# Editing a nanobody against an Spx/MgsR family protein

The target is a bacterial Spx/MgsR family RNA polymerase-binding regulatory protein.

Target sequence: MALTVYGIPTCGTCKKACQWLDSHGIAYSFVNTKLNPPNRETIADWVNTLGAKPMRNTSGQSYRALGDEKKTWTDDQWIDAFAADAMLLKRPLWVKDSQAVLVGFRASDDELKVALG

Starting nanobody, numbered sequentially along the chain: QVQLQESGGGLVQAGGSLRLSCVASGRTEGIRNRVWFRQAPGKERKFVAAIGKGSTSYAESVKGRFTISRDNAKNTVHLQMNSLKPEDTAVYYCHSFDSKKMKEYWGKGTQVTVSS

Modelled complex:
Amino acid sequence: MALTVYGIPTCGTCKKACQWLDSHGIAYSFVNTKLNPPNRETIADWVNTLGAKPMRNTSGQSYRALGDEKKTWTDDQWIDAFAADAMLLKRPLWVKDSQAVLVGFRASDDELKVALG
Amino acid sequence: QVQLQESGGGLVQAGGSLRLSCVASGRTEGIRNRVWFRQAPGKERKFVAAIGKGSTSYAESVKGRFTISRDNAKNTVHLQMNSLKPEDTAVYYCHSFDSKKMKEYWGKGTQVTVSS
């Protein structure tokens, strides 16, 4: 199993996720999406798997700056937006065996344990 | 601070083998995992293999051909690369992440070139 956690170092949820992984002895890599933003091909693969809606970071300044036009955007338009500004990606984003499997983190979440399986 | 240093890269024919090493030095007490990434020219950096406290993981493209291992006495992680293919040509980077400090450490990389 190849596990990668995409996020940023200042994200408290990302810290909790990484510490949870460490406490369970799970091997993973962490990718800082602010410093190493994923390319459009990678983001397209993620959106094709998860859909754009769960991947949106709706609580940040980048999301609010997009204006009302975003309400009508297709997944392809969201892929372009995520590729242009990785701060629009909700984090942590979990990739298992090169496939996106989950967004977010809750330590008691049985869904997370099943997804990491 | 932590420094990661890769070694063992080089030129090899398809079907051959190489063994990469990643030595960690400095204040390494927060380093619980070690990860190999690789980057081909013009492409994004991609996961290869990781080793944590009690587990290993591999990208599907290298599974069965590459083996990651740890020598705790030397603070060194190895990547044994067998049955090498031209598609494995890349700069290989050692990476670690300290989840308490939320700090990434990267080596400078070692070039692996696989000729057909």
């Amino acid at each position: 199993m190849a596990l990668t956690v995409y996020g940023i170092p200042t994200c408290g949820t990302c810290k909790k996720a990484c510490q949870w992984l460490d406490s369970h002895g799970i091997a993973y890599s962490f990718v800082n999406t602010k410093l190493n933003p994923p390319n459009r091909e990678t983001i397209a693969d993620w959106v094709n798997t998860l859909g754009a809606k769960p991947m949106r970071n709706t609580s940040g300044q980048s999301y609010r700056a997009l204006g009302d036009e975003k309400k009508t955007w297709t997944d392809d338009q969201w892929i372009d937006a995520f590729a242009a500004d990785a701060m629009l990606l909700k984090r942590p984003l979990w990739v298992k065996d090169s496939q996106a499997v989950l967004v977010g983190f809750r330590a008691s979440d049985d869904e997370l344990k099943v997804a990491l399986g | 601070q932590v420094q990661l240093q890769e070694s063992g890269g080089g030129l090899v024919q398809a079907g051959g083998s190489l063994r990469l090493s990643c030595v960690a030095s400095g204040r390494t007490e927060g380093i619980r995992n070690r990860v190999w990434f690789r980057q081909a020219p013009g492409k994004e950096r991609k996961f290869v293999a990781a080793i944590g406290k009690g587990s290993t993981s591999y990208a599907e493209s290298v599974k069965g051909r590459f083996t990651i291992s740890r020598d705790n006495a030397k603070n060194t992680v190895h990547l044994q690369m067998n049955s090498l293919k031209p598609e494995d040509t890349a700069v290989y980077y050692c990476h670690s992440f300290d989840s308490k400090k939320m700090k990434e450490y990267w080596g400078k990389g070692t070039q692996v070139t696989v000729s057909s």

All structures and outcomes here are computed predictions rather than measurements, so real binding may differ.

## Round 1: G52→K/S57→V

The CDR2 edits G52→K/S57→V leave predicted affinity about the same. K52 rests against target A27, which glycine only grazed. V57 touches target M1 and A2 but lacks serine's hydrogen bond to the M1 backbone. The pose shifts and binder S55 loses hydrogen bonds too, so gains and losses may cancel. The starting design stays.

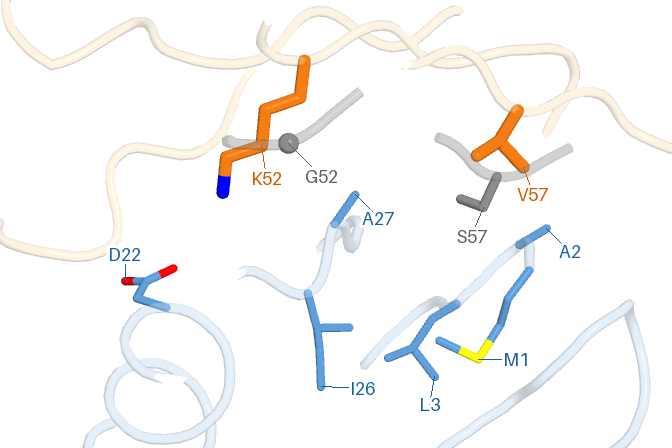
G52→K/S57→V near target M1, A2 and A27, with old side chains gray, new ones orange and target residues blue. The close-ups each come from a single predicted structure, whose polar contacts are dashed; the discussion ignores those that don't recur across predictions.

## Round 2: M102→F/E104→T

With M102→F/E104→T in CDR3, the design ranks far worse. Originally, M102 lies against target P9, C14, K15 and F30, and E104 also meets F30. The variant has no reliable pose. A rigid ring may fit poorly where flexible methionine sat, but either edit could be responsible, and both are dropped.

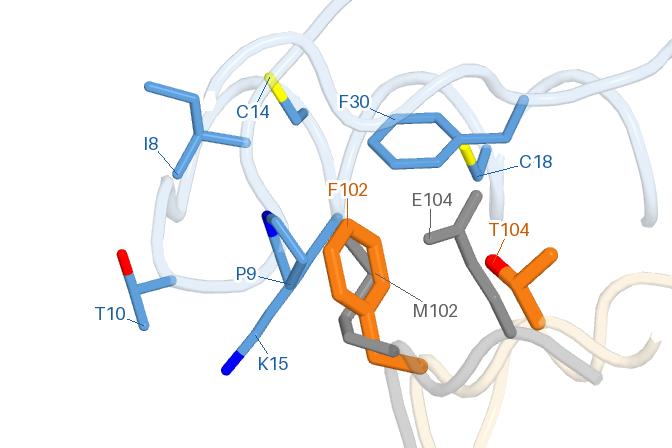
M102→F/E104→T beside target P9, C14, K15 and F30.

## Round 3: R32→K

R32→K in CDR1 is predicted to improve binding and is carried forward. Both side chains lie against target D22, whose negative charge suits a positive partner. That unchanged contact does not explain the preference for lysine.

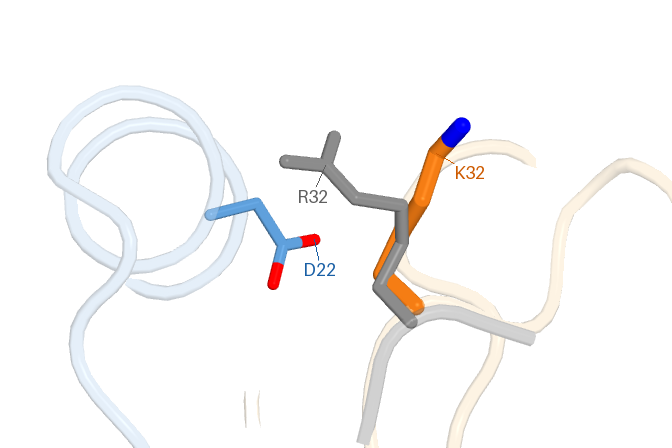
R32→K next to target D22.

## Round 4: F97→W

Predicted affinity decreases with F97→W in CDR3, so phenylalanine stays. Tryptophan keeps the contacts with target C18, Y28 and F30 and adds P9, while binder N33 gains a hydrogen bond to the target Y28 backbone. Despite these additions, the double ring may be too bulky to sit comfortably.

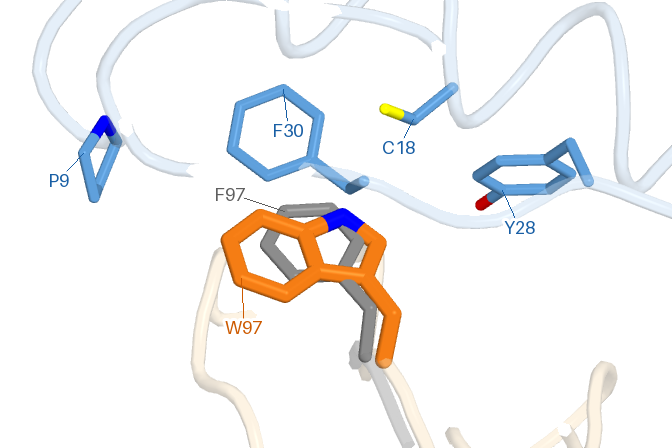
F97→W among target P9, C18, Y28 and F30.

## Round 5: G54→R

G54→R in CDR2 makes little difference to the ranking and is not kept. Arginine adds packing against target G25, while the existing hydrogen bond to G25 persists. That bond joins two backbones, so it needs no particular side chain.

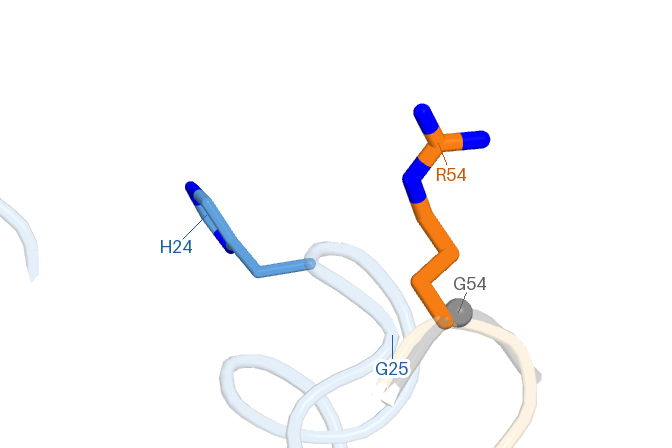
G54→R beside target H24 and G25.

## Round 6: S99→F

The predicted effect of S99→F in CDR3 is strongly negative, and the edit is discarded. Serine nestles against target C18 and Q19 and hydrogen-bonds to D22. With phenylalanine, the nanobody cannot be placed with confidence. Losing the hydroxyl, crowding the site, or both may be the cause.

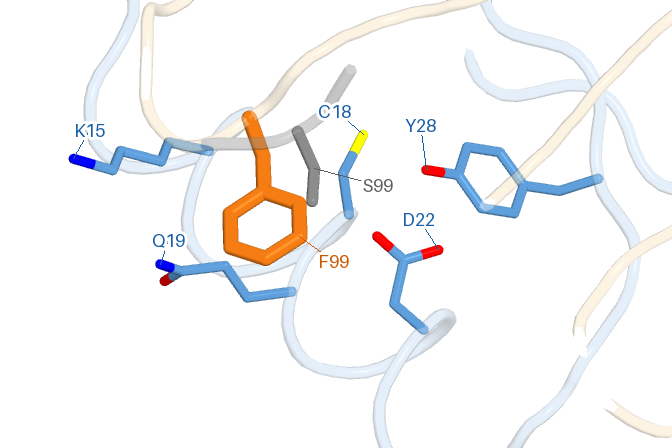
S99→F near target C18, Q19 and D22.

## Round 7: G54→R/S55→T

Carrying G54→R/S55→T in CDR2, the nanobody is predicted to bind more tightly and becomes the best design so far. R54 adds packing against target G25. T55 gives up serine's side-chain hydrogen bond to G25, keeps the one to the target A27 backbone, and reaches target I26, plausibly through its extra methyl group. Binder K53 joins both residues in bonding backbone to backbone with G25. Since G54→R alone was neutral, the gain may come from threonine or from the combination.

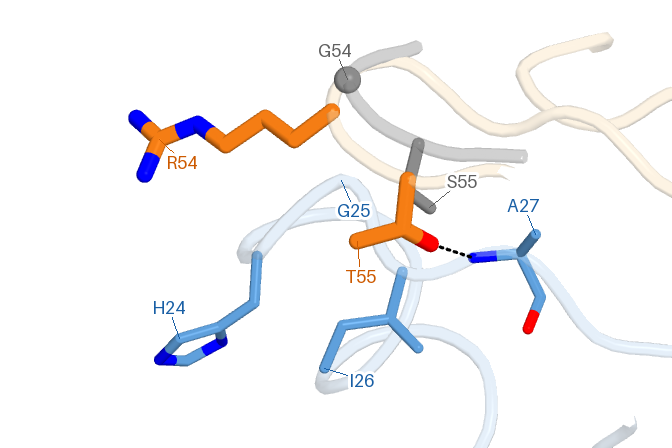
G54→R/S55→T along target H24, G25, I26 and A27.

## Round 8: S99→D

S99→D is predicted to impair binding severely, so serine remains. Aspartate still touches target C18 and Q19, and its backbone bonds to Q19. However, it replaces a hydrogen bond to target D22 with a nearby negative charge, which probably repels D22. Together with the phenylalanine result, this suggests a need for a small hydrogen-bond donor.

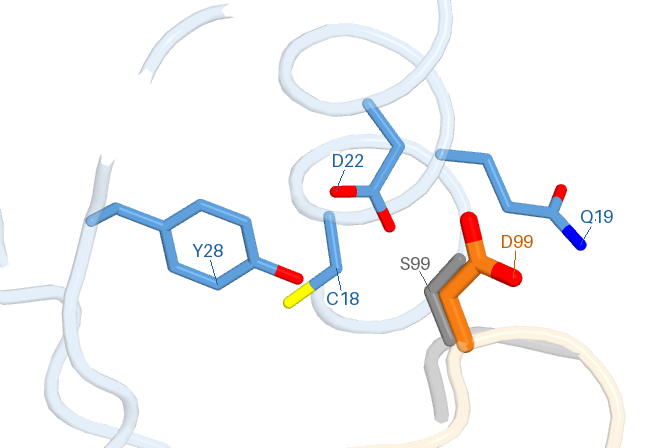
S99→D facing target C18, Q19 and D22.

## Round 9: I31→L

Predicted affinity holds steady with I31→L in CDR1, which is not adopted. Neither residue makes lasting contact with the target, so exchanging these similar hydrophobic side chains probably leaves the interface undisturbed.

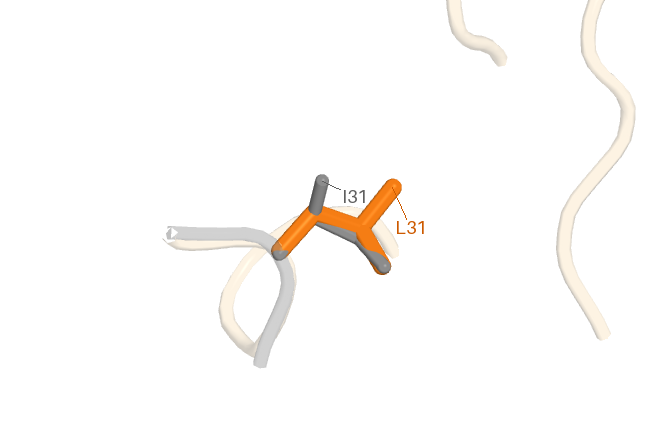
I31→L, with no target residue near enough to be drawn.

## Round 10: V35→I/Y58→F

Combining V35→I in CDR1 with Y58→F in CDR2 has a neutral predicted effect. I35 meets target S29 more fully than valine did, while position 58 only brushes target M1 with either ring. Binder R54 gains contact with target H24, and binder T55 a hydrogen bond to the G25 backbone. These additions bring no evident benefit, and neither edit is kept.

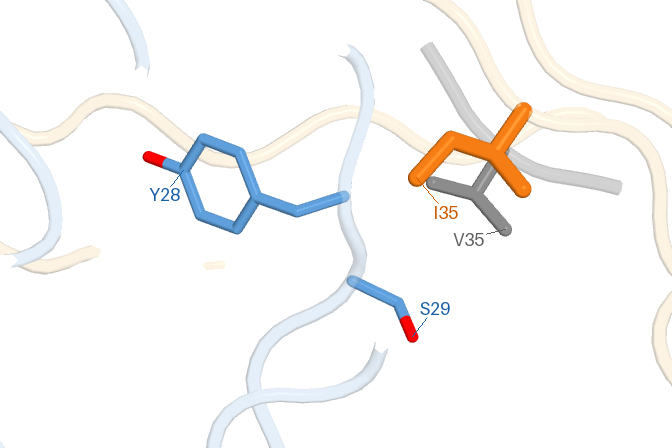
V35→I beside target Y28 and S29.

## Round 11: F97→L

With F97→L, predicted affinity increases greatly, giving a new best design so far. Leucine keeps the hydrophobic contacts with target C18 and F30 and lets go of Y28. Elsewhere, binder F47 gains contact with target S29, M102 with target C18, and E104 with target F30. The edit may let neighboring residues settle more favorably, although leucine's own contacts do not explain so large a gain.

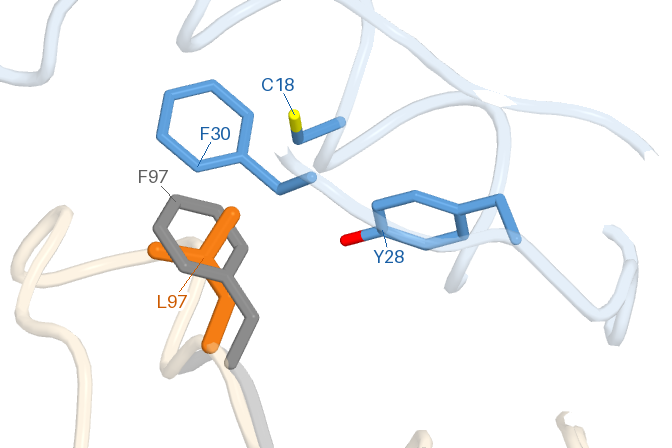
F97→L near target C18, Y28 and F30.

## Round 12: S57→Y

The S57→Y variant in CDR2 is predicted to bind more weakly and is set aside. Serine only skims target M1, A2, L3 and A27, whereas tyrosine presses against all of them and I26. The added contacts do not account for the loss, though accommodating a rigid ring here may carry a cost.

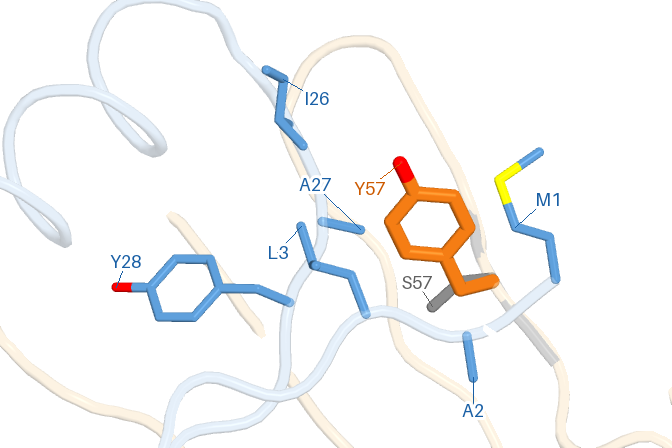
S57→Y against target M1, A2, L3, I26 and A27.

## Round 13: T55→S

The reversal T55→S ranks about level with the best design so far, and threonine stays. Both residues hydrogen-bond to the backbone at target G25 and A27. The methyl group appears dispensable in this background, which cautions against crediting it alone for round 7.

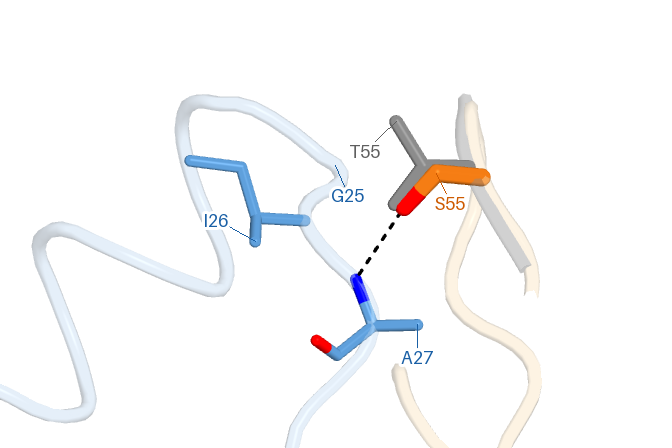
T55→S alongside target G25, I26 and A27.

## Round 14: K53→S

K53→S in CDR2 leaves predicted binding essentially unchanged, so lysine is retained. The main-chain hydrogen bond with target G25 survives, suggesting that lysine's length and charge contribute little here.

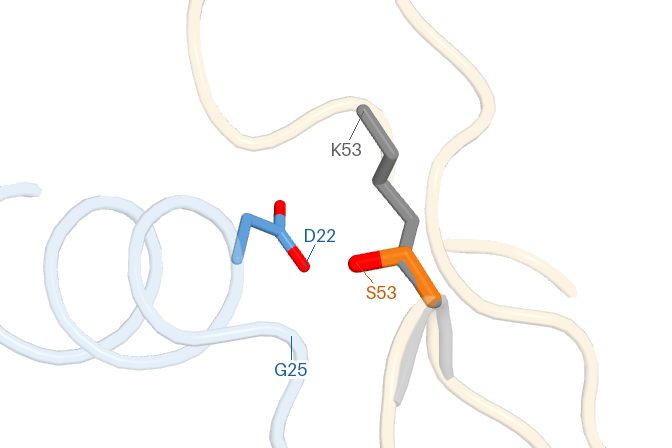
K53→S near target D22 and G25.

## Round 15: L97→N/M102→N

The CDR3 pair L97→N/M102→N ranks worse and is dropped. N97 hydrogen-bonds to target Y28 and still meets F30, but loses C18. N102 keeps target P9 and K15 and adds T10, while losing C14, C18 and F30. Polar amides probably cover this hydrophobic patch less well, though the two edits' effects cannot be separated.

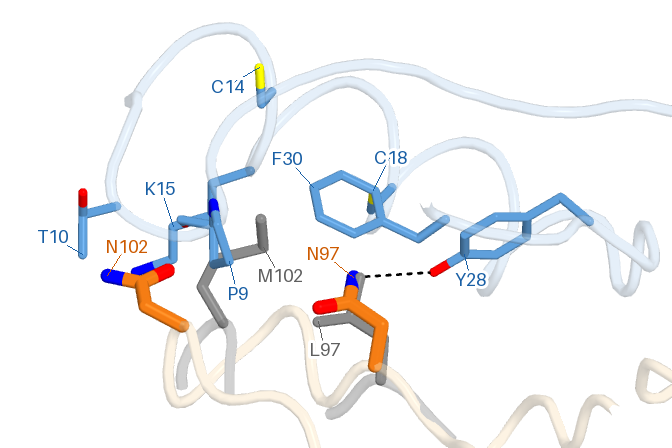
L97→N/M102→N around target P9, C14, C18, Y28 and F30.

## Round 16: S57→K

The predicted effect of S57→K is negligible, and serine stays. Lysine lies against target M1 and A27, which serine scarcely reached. Its flexible chain may be easier to accommodate than tyrosine's ring, but extra contact here again brings no gain.

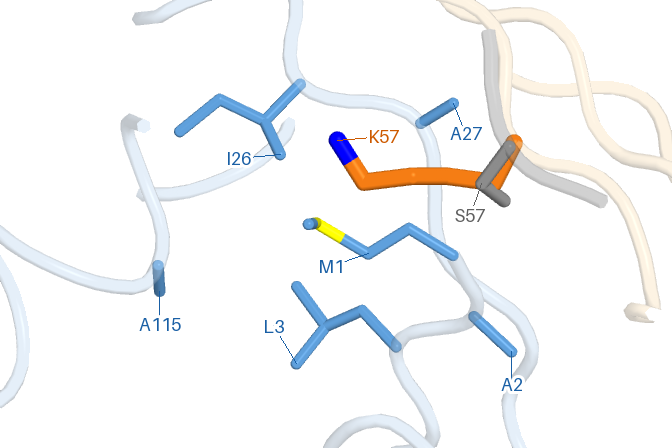
S57→K near target M1, A2 and A27.

## Round 17: L97→Y

L97→Y ranks about the same as the best design so far, which keeps leucine. Tyrosine retains target C18 and F30, reaches P9 and hydrogen-bonds to its backbone. Binder M102 trades target C14, C18 and F30 for T10 and C11. The new bond may offset lost packing. Because tyrosine is larger than phenylalanine, small size alone cannot explain leucine's earlier advantage.

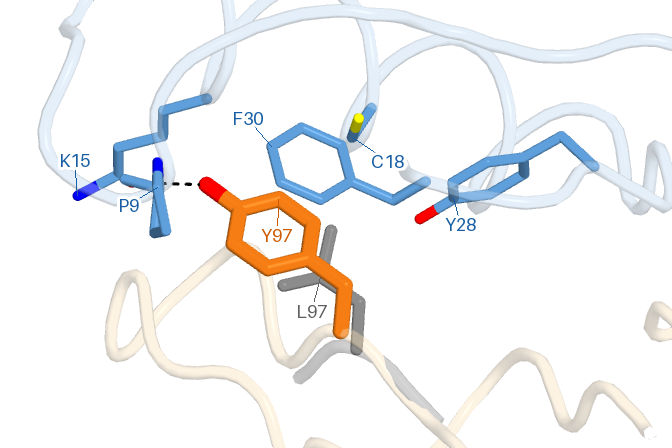
L97→Y among target P9, C18 and F30.

## Round 18: R54→K

Predicted affinity barely moves with R54→K, and arginine is retained. Both long, positive residues rest against target G25 and make the same backbone hydrogen bond, so they appear interchangeable.

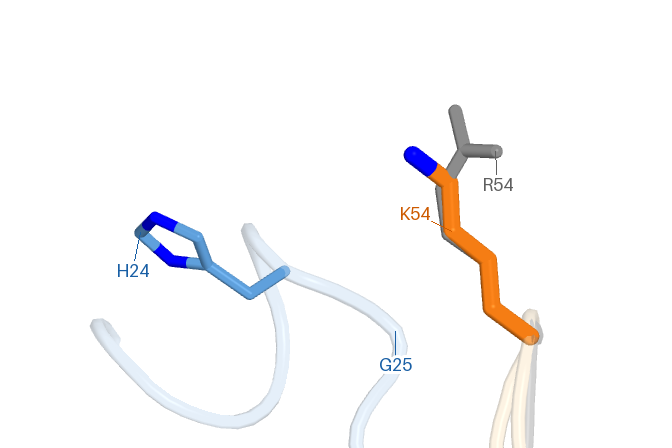
R54→K next to target H24 and G25.

## The best design and what the target favors

The best design overall carries R32→K/G54→R/S55→T/F97→L. It ranks far better than the start, and its interface is predicted with confidence.

Final sequence: QVQLQESGGGLVQAGGSLRLSCVASGRTEGIKNRVWFRQAPGKERKFVAAIGKRTTSYAESVKGRFTISRDNAKNTVHLQMNSLKPEDTAVYYCHSLDSKKMKEYWGKGTQVTVSS

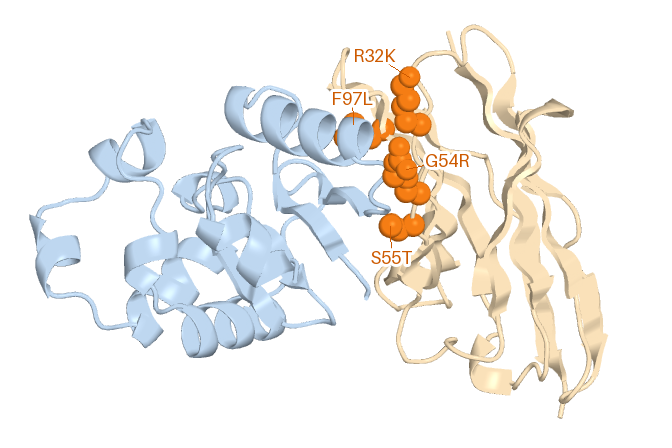
The final complex, with the target pale blue, the binder pale orange and side chains that differ from the start as orange spheres.

The predictions favor a CDR3 that covers target C18 and F30 with well-fitting, largely hydrophobic side chains. At binder position 97, leucine or tyrosine is preferred to phenylalanine, and tryptophan is disfavored. Binder M102 spans the same patch, while E104 touches target F30 and hydrogen-bonds to target N32. Both are worth keeping, although neither was edited alone. Binder position 99 favors a small serine that can hydrogen-bond to target D22, and position 32 favors lysine over arginine beside that same aspartate.

In CDR2, binder positions 53 to 55 hold target G25 through their backbones and tolerate the single edits tried, with a hydroxyl at 55 bonding to the target A27 backbone. Binder N33 against target Y28, and V35, F37 and F47 against target S29, complete the modelled interface, but their preferences are largely untested.

The predictions argue against a bulky ring or negative charge at binder position 99, tyrosine at 57, paired amides at 97 and 102, and M102→F/E104→T. Added contact alone is a poor guide to predicted affinity, so shape and charge should be matched to each site.